# A helical minibinder against S-ribosylhomocysteine lyase

The starting design was a 75-residue minibinder that laid its second and third helices, and the loop between them, against S-ribosylhomocysteine lyase from *Leuconostoc citreum*.

Target sequence: MSETVVESFTLDHTKVKAPYVRVIETQSGPNGGTITNYDLRLTQPNETAIETGGLHTLEHLFAGLVRDEIDGIIDMSPFGCRTGFHVISWVNYDSETLAKVFKKVLEKIASDDITEVPAAEIESCGNYKDHSLHSAKEWAKLILAQGISSDAFERHVV

Starting design: GPSEEELQALQDKYRKKREKELAANPRLKWKFELFLKEAEKNRDKAPMIEDEDDLEFMFNHIKAQVEAAEAAAAN

This is the structural model for those sequences.
Amino acid sequence: MSETVVESFTLDHTKVKAPYVRVIETQSGPNGGTITNYDLRLTQPNETAIETGGLHTLEHLFAGLVRDEIDGIIDMSPFGCRTGFHVISWVNYDSETLAKVFKKVLEKIASDDITEVPAAEIESCGNYKDHSLHSAKEWAKLILAQGISSDAFERHVV
Amino acid sequence: GPSEEELQALQDKYRKKREKELAANPRLKWKFELFLKEAEKNRDKAPMIEDEDDLEFMFNHIKAQVEAAEAAAAN
Repeated sequence: MSETVVESFTLDHTKVKAPYVRVIETQSGPNGGTITNYDLRLTQPNETAIETGGLHTLEHLFAGLVRDEIDGIIDMSPFGCRTGFHVISWVNYDSETLAKVFKKVLEKIASDDITEVPAAEIESCGNYKDHSLHSAKEWAKLILAQGISSDAFERHVV
Repeated sequence: GPSEEELQALQDKYRKKREKELAANPRLKWKFELFLKEAEKNRDKAPMIEDEDDLEFMFNHIKAQVEAAEAAAAN
């Protein structure tokens, strides 16, 4: 647990209106390149958390599907509170661009085109039995119905 | 400052430690391999990995996110 170094301690979670994409910070690397960290908030903090099976399946689906849409994704890992994901990119996209990308990704997840969970084998997954494609699809549908905002505090649904 | 041989030895030490950590953690290995594929796909357009220092920087950020996620799941 390293929540004391995670930006979430500086965000007033009672003021945000999920779902949204928010730029957290940009950091410089050893040779002057940059990384940008984003808050992809899928459910309202302190109200709803995504259960581990759905969350884990979303993690695996996001990993490939987002990279199909845009370049430069370094990693996507879930928040400890299970309300969303940290997204790291070496391309400094604005939040509207990523919100549109995740709308497309969630539409793909909700569709009949996705029939299996990628990389859910014991060799590639630390808990390969903890997945639910059905749950991931139901969360995608719910999030899409609410709309993904390009802003954390005022609803600018893309 | 350190010789070129000493700098190479330090980088080799970090690389070996990284390889050991990847072998021990399938989730971290999977995520790092996805990152490496992304970096290779973009090598000619927008390279983010110029040397081993960049690689270690990216690995440490991915590792930190995986470890944070795993710690939360254990609770």

Binder helix 2 ran from the target helix bearing E59, H60 and A63 toward target D71 and W90. The connecting loop met target N31, and helix 3 crossed the target strands carrying I35, D75 and H86. All structures and effects described here were computed predictions, not measurements. Each variant was made from the best design so far, called the template, and compared with it.

## Helix 2 and its partners across the interface

W30L+K41Q changed two positions on binder helix 2. W30 had rested on target H60, A63 and A119, while K41 had paired with target D71 and hydrogen-bonded to the R67 backbone. Predicted affinity fell sharply, and the binder could not be placed reliably. Losing the broad ring, the charge or both may have been responsible.

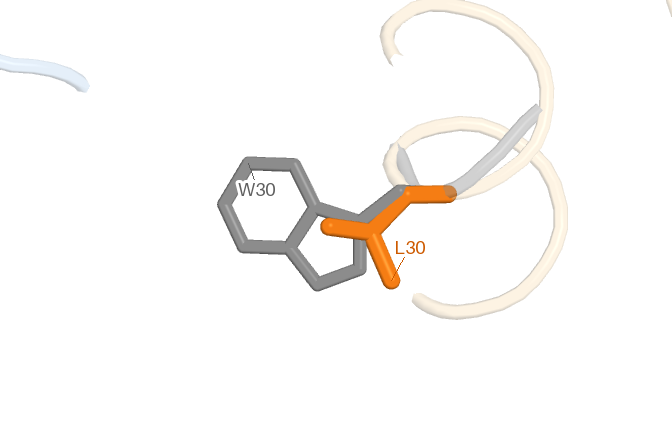
Close-up of W30L, in a scheme that shows old side chains gray, new ones orange and any target residues blue. Throughout, dashed lines are the polar contacts of just the one model drawn; only those that persist from model to model count as bonds in the text.

In E50Q+Q65H, the original glutamate had touched target N31, and the glutamine had hydrogen-bonded to target D75 while lying against S77, H86 and I88. Predicted affinity was essentially unchanged, and the template stayed. Binder Q50 still met target N31, while H65 kept target H86 and I88 but lost the D75 bond. That bond may have been dispensable, or offset by new contacts such as a salt bridge from binder R27 to target E123.

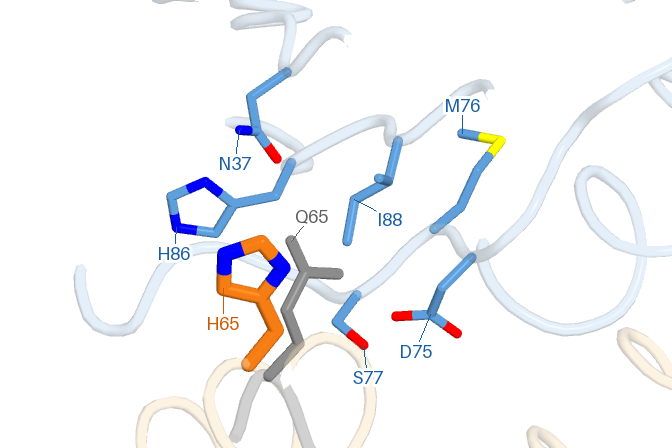
Q65H beside target D75, S77, H86 and I88.

N42I+D53V put branched hydrocarbons in place of polar residues that had touched target D71 and W90, and target P30, respectively. The variant greatly underperformed in silico, with no dependable binding geometry. These sites may need side chains that can also interact with water.

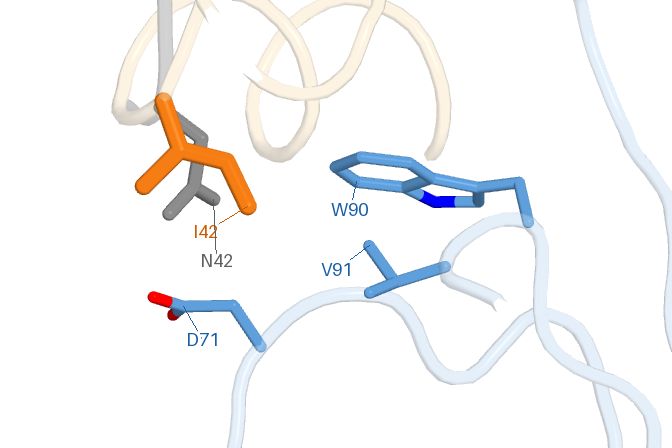
N42I with target D71, W90 and V91.

W30T+A39Y shrank the tryptophan lying on target H60, A63 and A119 and enlarged an alanine that had only grazed target W90. A large decrease in predicted affinity followed, and the binder's position became uncertain. Threonine, like leucine, probably could not cover the same surface as an indole ring, although the added tyrosine may also have interfered.

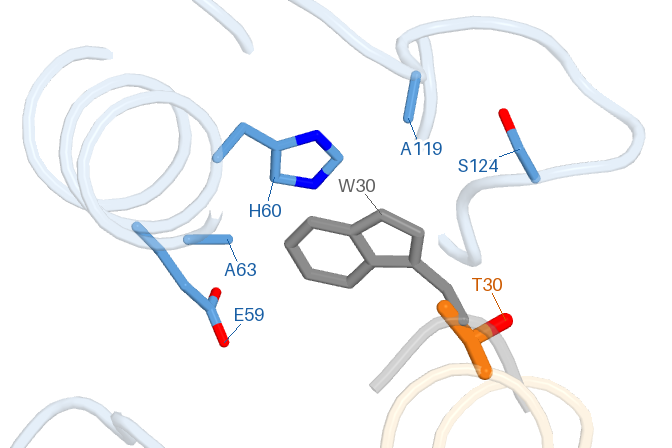
W30T with target E59, H60, A63 and A119.

## The face of the target's strands

F35R+I62Y altered two hydrophobic residues that converged on target I74, with I62 also touching target D75. The pair was expected to reduce affinity severely and gave no convincing complex. A charge and a bulkier ring plausibly disrupted the close nonpolar packing around target I74.

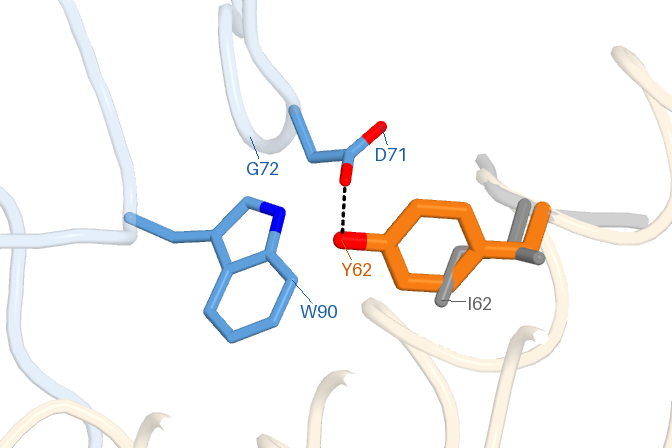
I62Y with target D71, G72 and W90.

M48I+Q65I replaced the loop methionine lying on target W90 and the glutamine bonded to target D75. Predicted affinity fell steeply. The binder shifted, leaving I48 without a stable partner and I65 against target I74, D75 and I88. Binder R27 lost its salt bridge to target E59, and W30 left target H60 and A63. The new contacts apparently did not repay what helix 2 gave up.

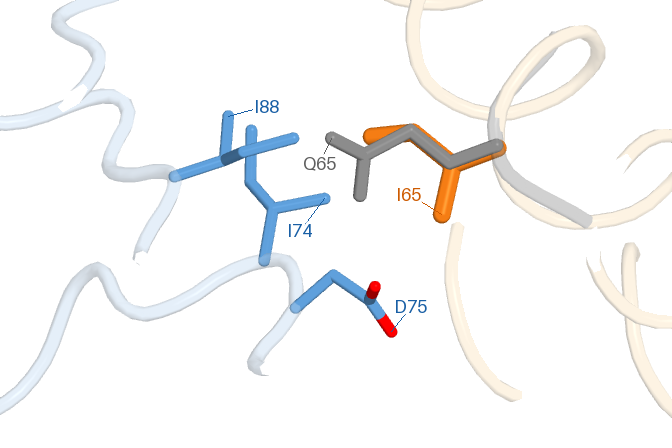
Q65I with target I74, D75 and I88.

R27A+F57Y removed the arginine paired with target E59 and added a hydroxyl to the ring covering target G29, P30 and I35. This variant underperformed by a wide margin in silico and had no well-defined placement. The missing salt bridge and the cost of burying a hydroxyl were both possible causes.

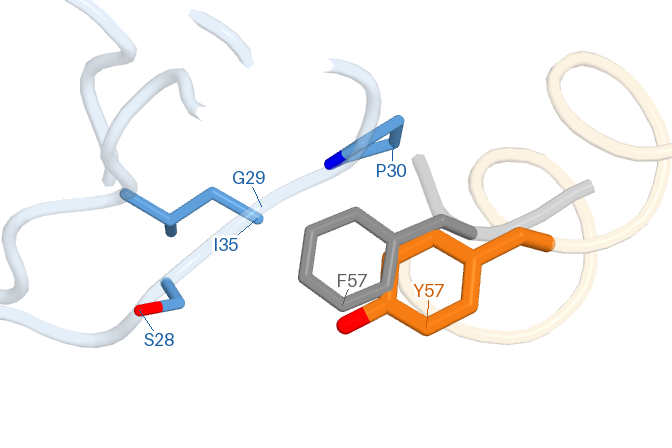
F57Y beside target S28, G29, P30 and I35.

F57W+A68E enlarged that same ring and lengthened an alanine that had made no consistent target contact. Predicted affinity increased, and the variant became the template. Binder W57 spread over target Q27 through P30 and G33 through I35. Binder E68 reached target F79, G80 and H86, hydrogen-bonding to H86 and the G80 backbone. Either could have helped: glycines leave backbone exposed to a flat ring, and glutamate can reach hydrogen-bond donors across a gap.

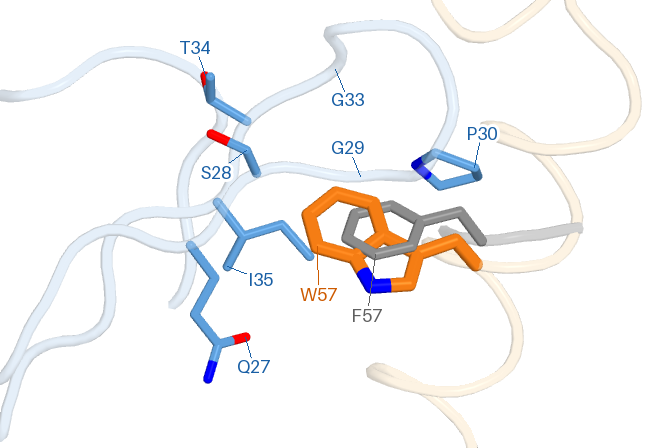
F57W with target Q27 through P30 and G33 through I35.

Q65M+E68I made two helix 3 positions nonpolar. Q65 had hydrogen-bonded to target D75, and E68 to target G80 and H86. Predicted affinity decreased. Binder M65 still lay on target H86 and I88, but I68 only brushed the surface. The loss of hydrogen bonds at these positions was the likely cost.

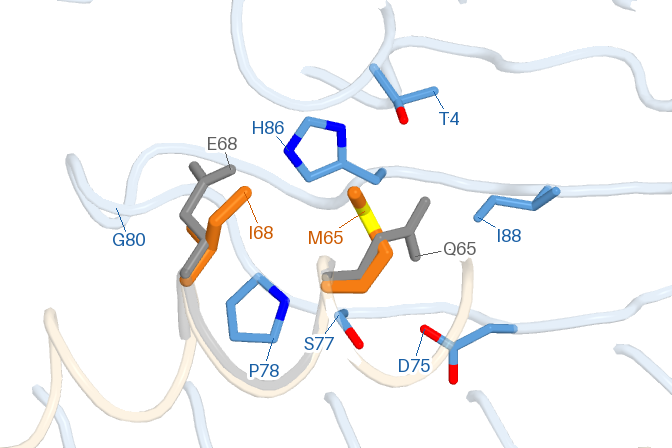
Q65M+E68I with target D75, G80, H86 and I88.

## The acidic residues and the W90 surface

K31Y+E38R replaced a lysine that had bridged target E59 and D75 and hydrogen-bonded to S77 and the M76 backbone. It also reversed the charge of a glutamate bonded to the target G72 backbone, near D71 and W90. Predicted affinity fell drastically, and no reliable arrangement emerged. Tyrosine presumably could not replace a positive charge between two acids, whatever arginine did beside target D71.

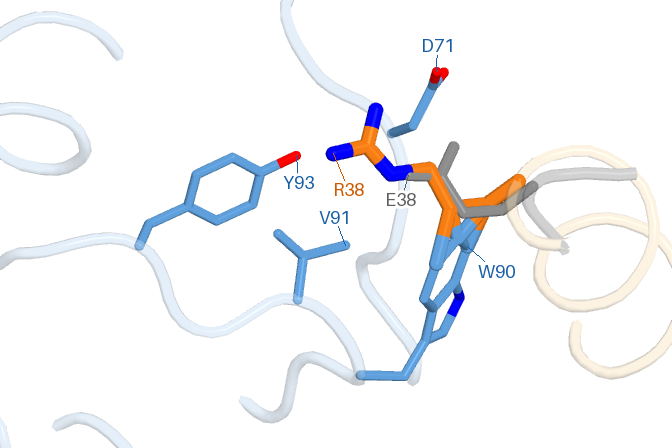
E38R with target D71, W90, V91 and Y93.

F35Y+E38L added a hydroxyl to the ring on target I74 and W90 and removed the same glutamate's charge. The pair was expected to reduce affinity greatly, and the binding mode was unresolved. Relieving the apparent repulsion with target D71 had thus rescued neither variant. The bond to target G72 may have mattered more, though the accompanying substitutions could explain both losses.

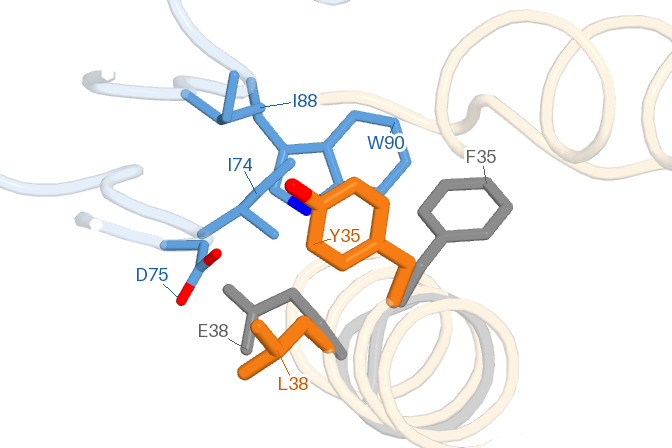
F35Y+E38L with target I74, D75, I88 and W90.

A46S+W57F changed a loop alanine touching target W90 and restored the smaller ring over target G29, P30 and I35. Predicted affinity held about level, so the template was kept. Binder S46 hydrogen-bonded to target W90, while F57 covered less than tryptophan had. This suggested that E68 had supplied much of the earlier gain, unless the serine was masking a loss at position 57.

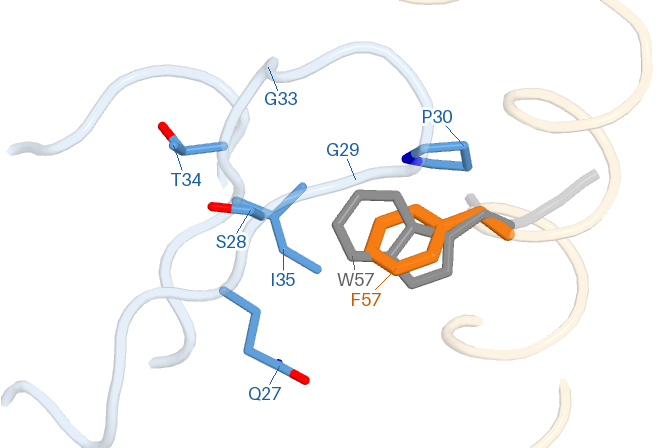
W57F with target Q27, G29, P30 and I35.

## The outer loops and the site around D75

P26K+V66T replaced a helix 2 proline lying on target S124 and C125 and a valine that skimmed target S77. Predicted affinity rose slightly, and both substitutions entered the template. Binder K26 extended along target E123 through G126 and hydrogen-bonded to the I122 backbone, while T66 remained marginal. The lysine's reach offered the more visible explanation, but it was not tested alone.

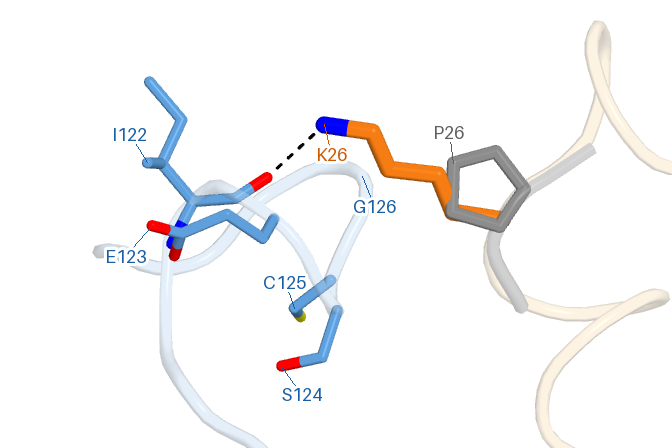
P26K beside target I122 through G126.

K31N+E68L shortened the lysine between target E59 and D75 and removed the carboxylate bonded to target G80 and H86. The variant underperformed heavily in silico and found no trustworthy position on the target. Neutral asparagine could not form the salt bridges, nor leucine the side-chain hydrogen bonds, so both helices probably lost an anchor.

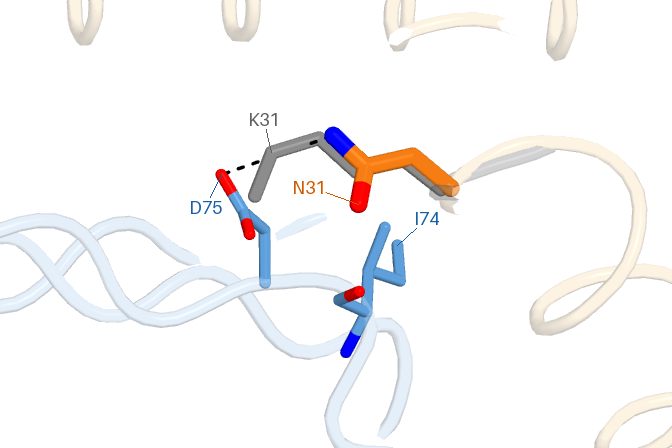
K31N with target I74 and D75.

W30Y+Q65W put a smaller aromatic where tryptophan had covered target E59, H60, A63 and A119, and a large one where glutamine had bonded to target D75. Predicted affinity decreased sharply. In a displaced binder, W65 lay on target I35 and I88, Y30 had no lasting contact, and K26 lost its bond to target I122. Bulk at 65 may have pushed the binder aside, or tyrosine at 30 may have failed to hold it.

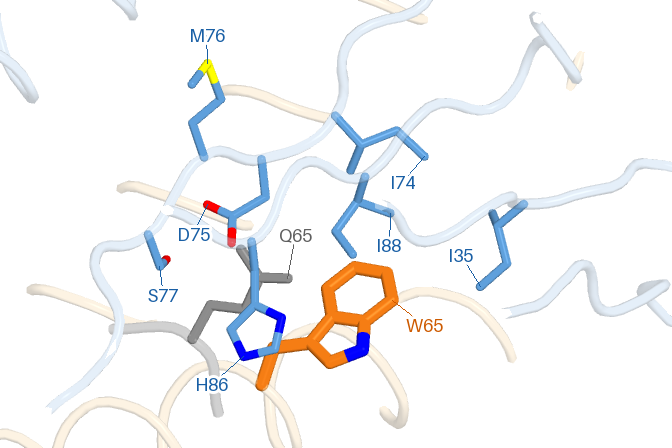
Q65W with target I35, D75, H86 and I88.

D12E+Q65N lengthened a helix 1 aspartate with no regular target contact and shortened the glutamine that met target D75, H86 and I88. The variant outperformed the template in silico and replaced it. Binder N65 kept the bond to target D75 and rested on S77 and H86, while binder K41 and K45 gained salt bridges to target D71. The shorter amide may have fitted better. Binder E12 stayed off the interface, though an indirect effect could not be excluded.

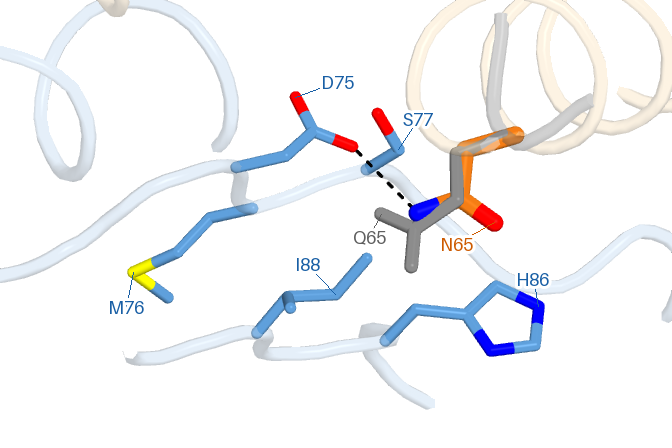
Q65N beside target D75, S77, H86 and I88.

## The polar rim at D71, N31 and Q27

K41Y+D54K replaced the lysine paired with target D71 and the aspartate hydrogen-bonded to target N31. Predicted affinity fell far below the template's, leaving the binder's orientation in doubt. Tyrosine lacked the charge and lysine could not accept a side-chain hydrogen bond, so either could have loosened the rim.

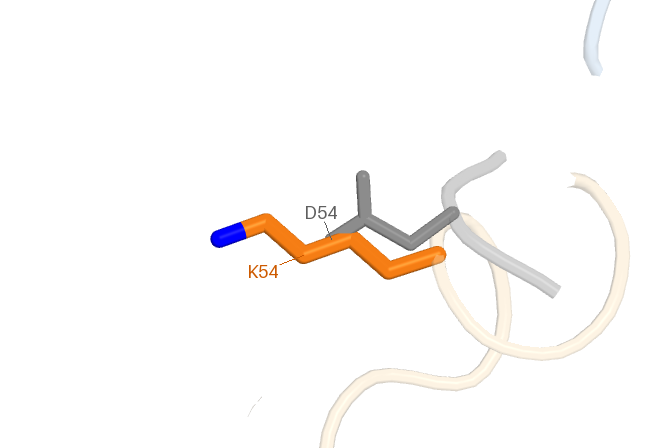
Close-up of the binder substitution D54K.

L34D+H61Y changed a leucine in light contact with target A63 and R67, and a histidine that bonded to target Q27 while lying on I35 and I88. The substitutions were expected to reduce affinity strongly, and no credible complex formed. Aspartate may have destabilized helix 2, or tyrosine may have been too long for the histidine's site.

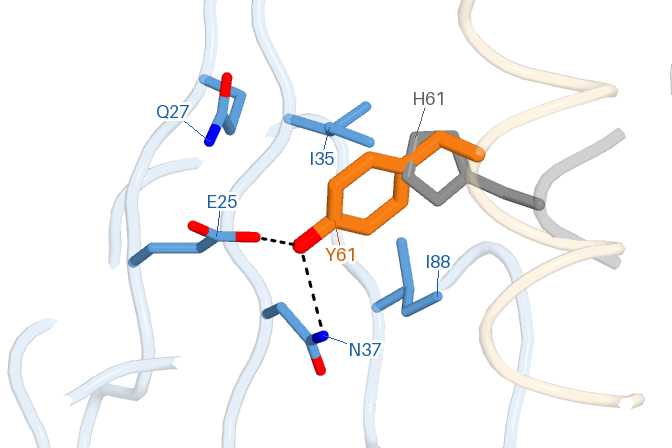
H61Y with target Q27, I35, N37 and I88.

N42L+D51S altered the asparagine against target D71 and W90 and a loop aspartate bonded to target N31. A large fall in predicted affinity resulted, with no settled placement. Like N42I, this suggested that hydrocarbon was poorly suited beside target D71, although serine might also have been too short to reach target N31.

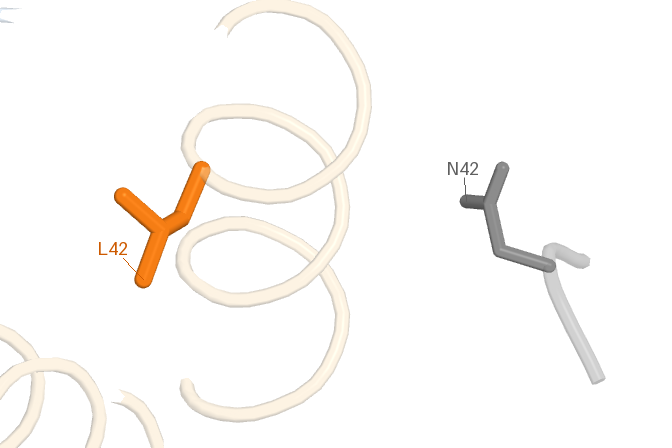
Close-up of the binder substitution N42L.

## The interface as a whole

The best design carried D12E+P26K+F57W+Q65N+V66T+A68E. It far outperformed the starting design in silico, and its interface was predicted with confidence.

Final design: GPSEEELQALQEKYRKKREKELAANKRLKWKFELFLKEAEKNRDKAPMIEDEDDLEWMFNHIKANTEEAEAAAAN

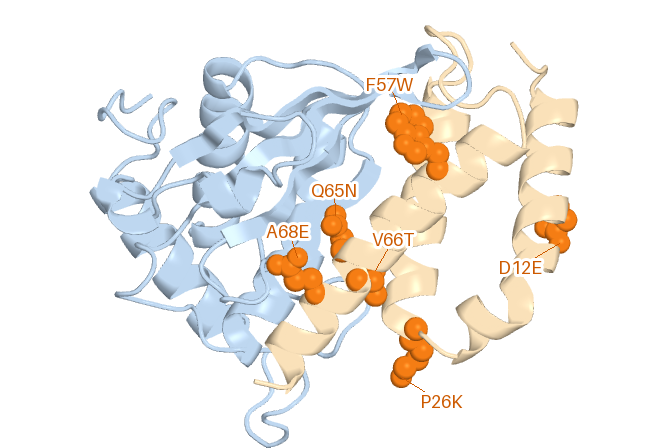
The final complex, with the target pale blue, the binder pale orange and side chains that differ from the start as orange spheres.

On binder helix 2, the predictions favored tryptophan at 30 against target H60 and A63, lysine at 31 between target E59 and D75, and further positive charges at 27 and 41 for target E59 and D71. Nonpolar binder residues at 35, 48, 58 and 62 surrounded target I74. Lysine at 26 was less clearly useful, since its contacts were not among those of the final interface.

On helix 3, they favored tryptophan or phenylalanine at 57 over target G29, P30 and I35, a compact polar residue such as asparagine at 65 beside target D75, and glutamate at 68 reaching target G80 and H86. Binder E38, N42, D51, D54 and H61 supplied the polar border.

The predictions disfavored variants that shrank binder W30, removed the lysine at 31, added polarity at 35, made 38, 42 or 68 hydrophobic, or put nonpolar bulk at 65. Because every variant paired two substitutions, these preferences were best supported where they recurred with different partners.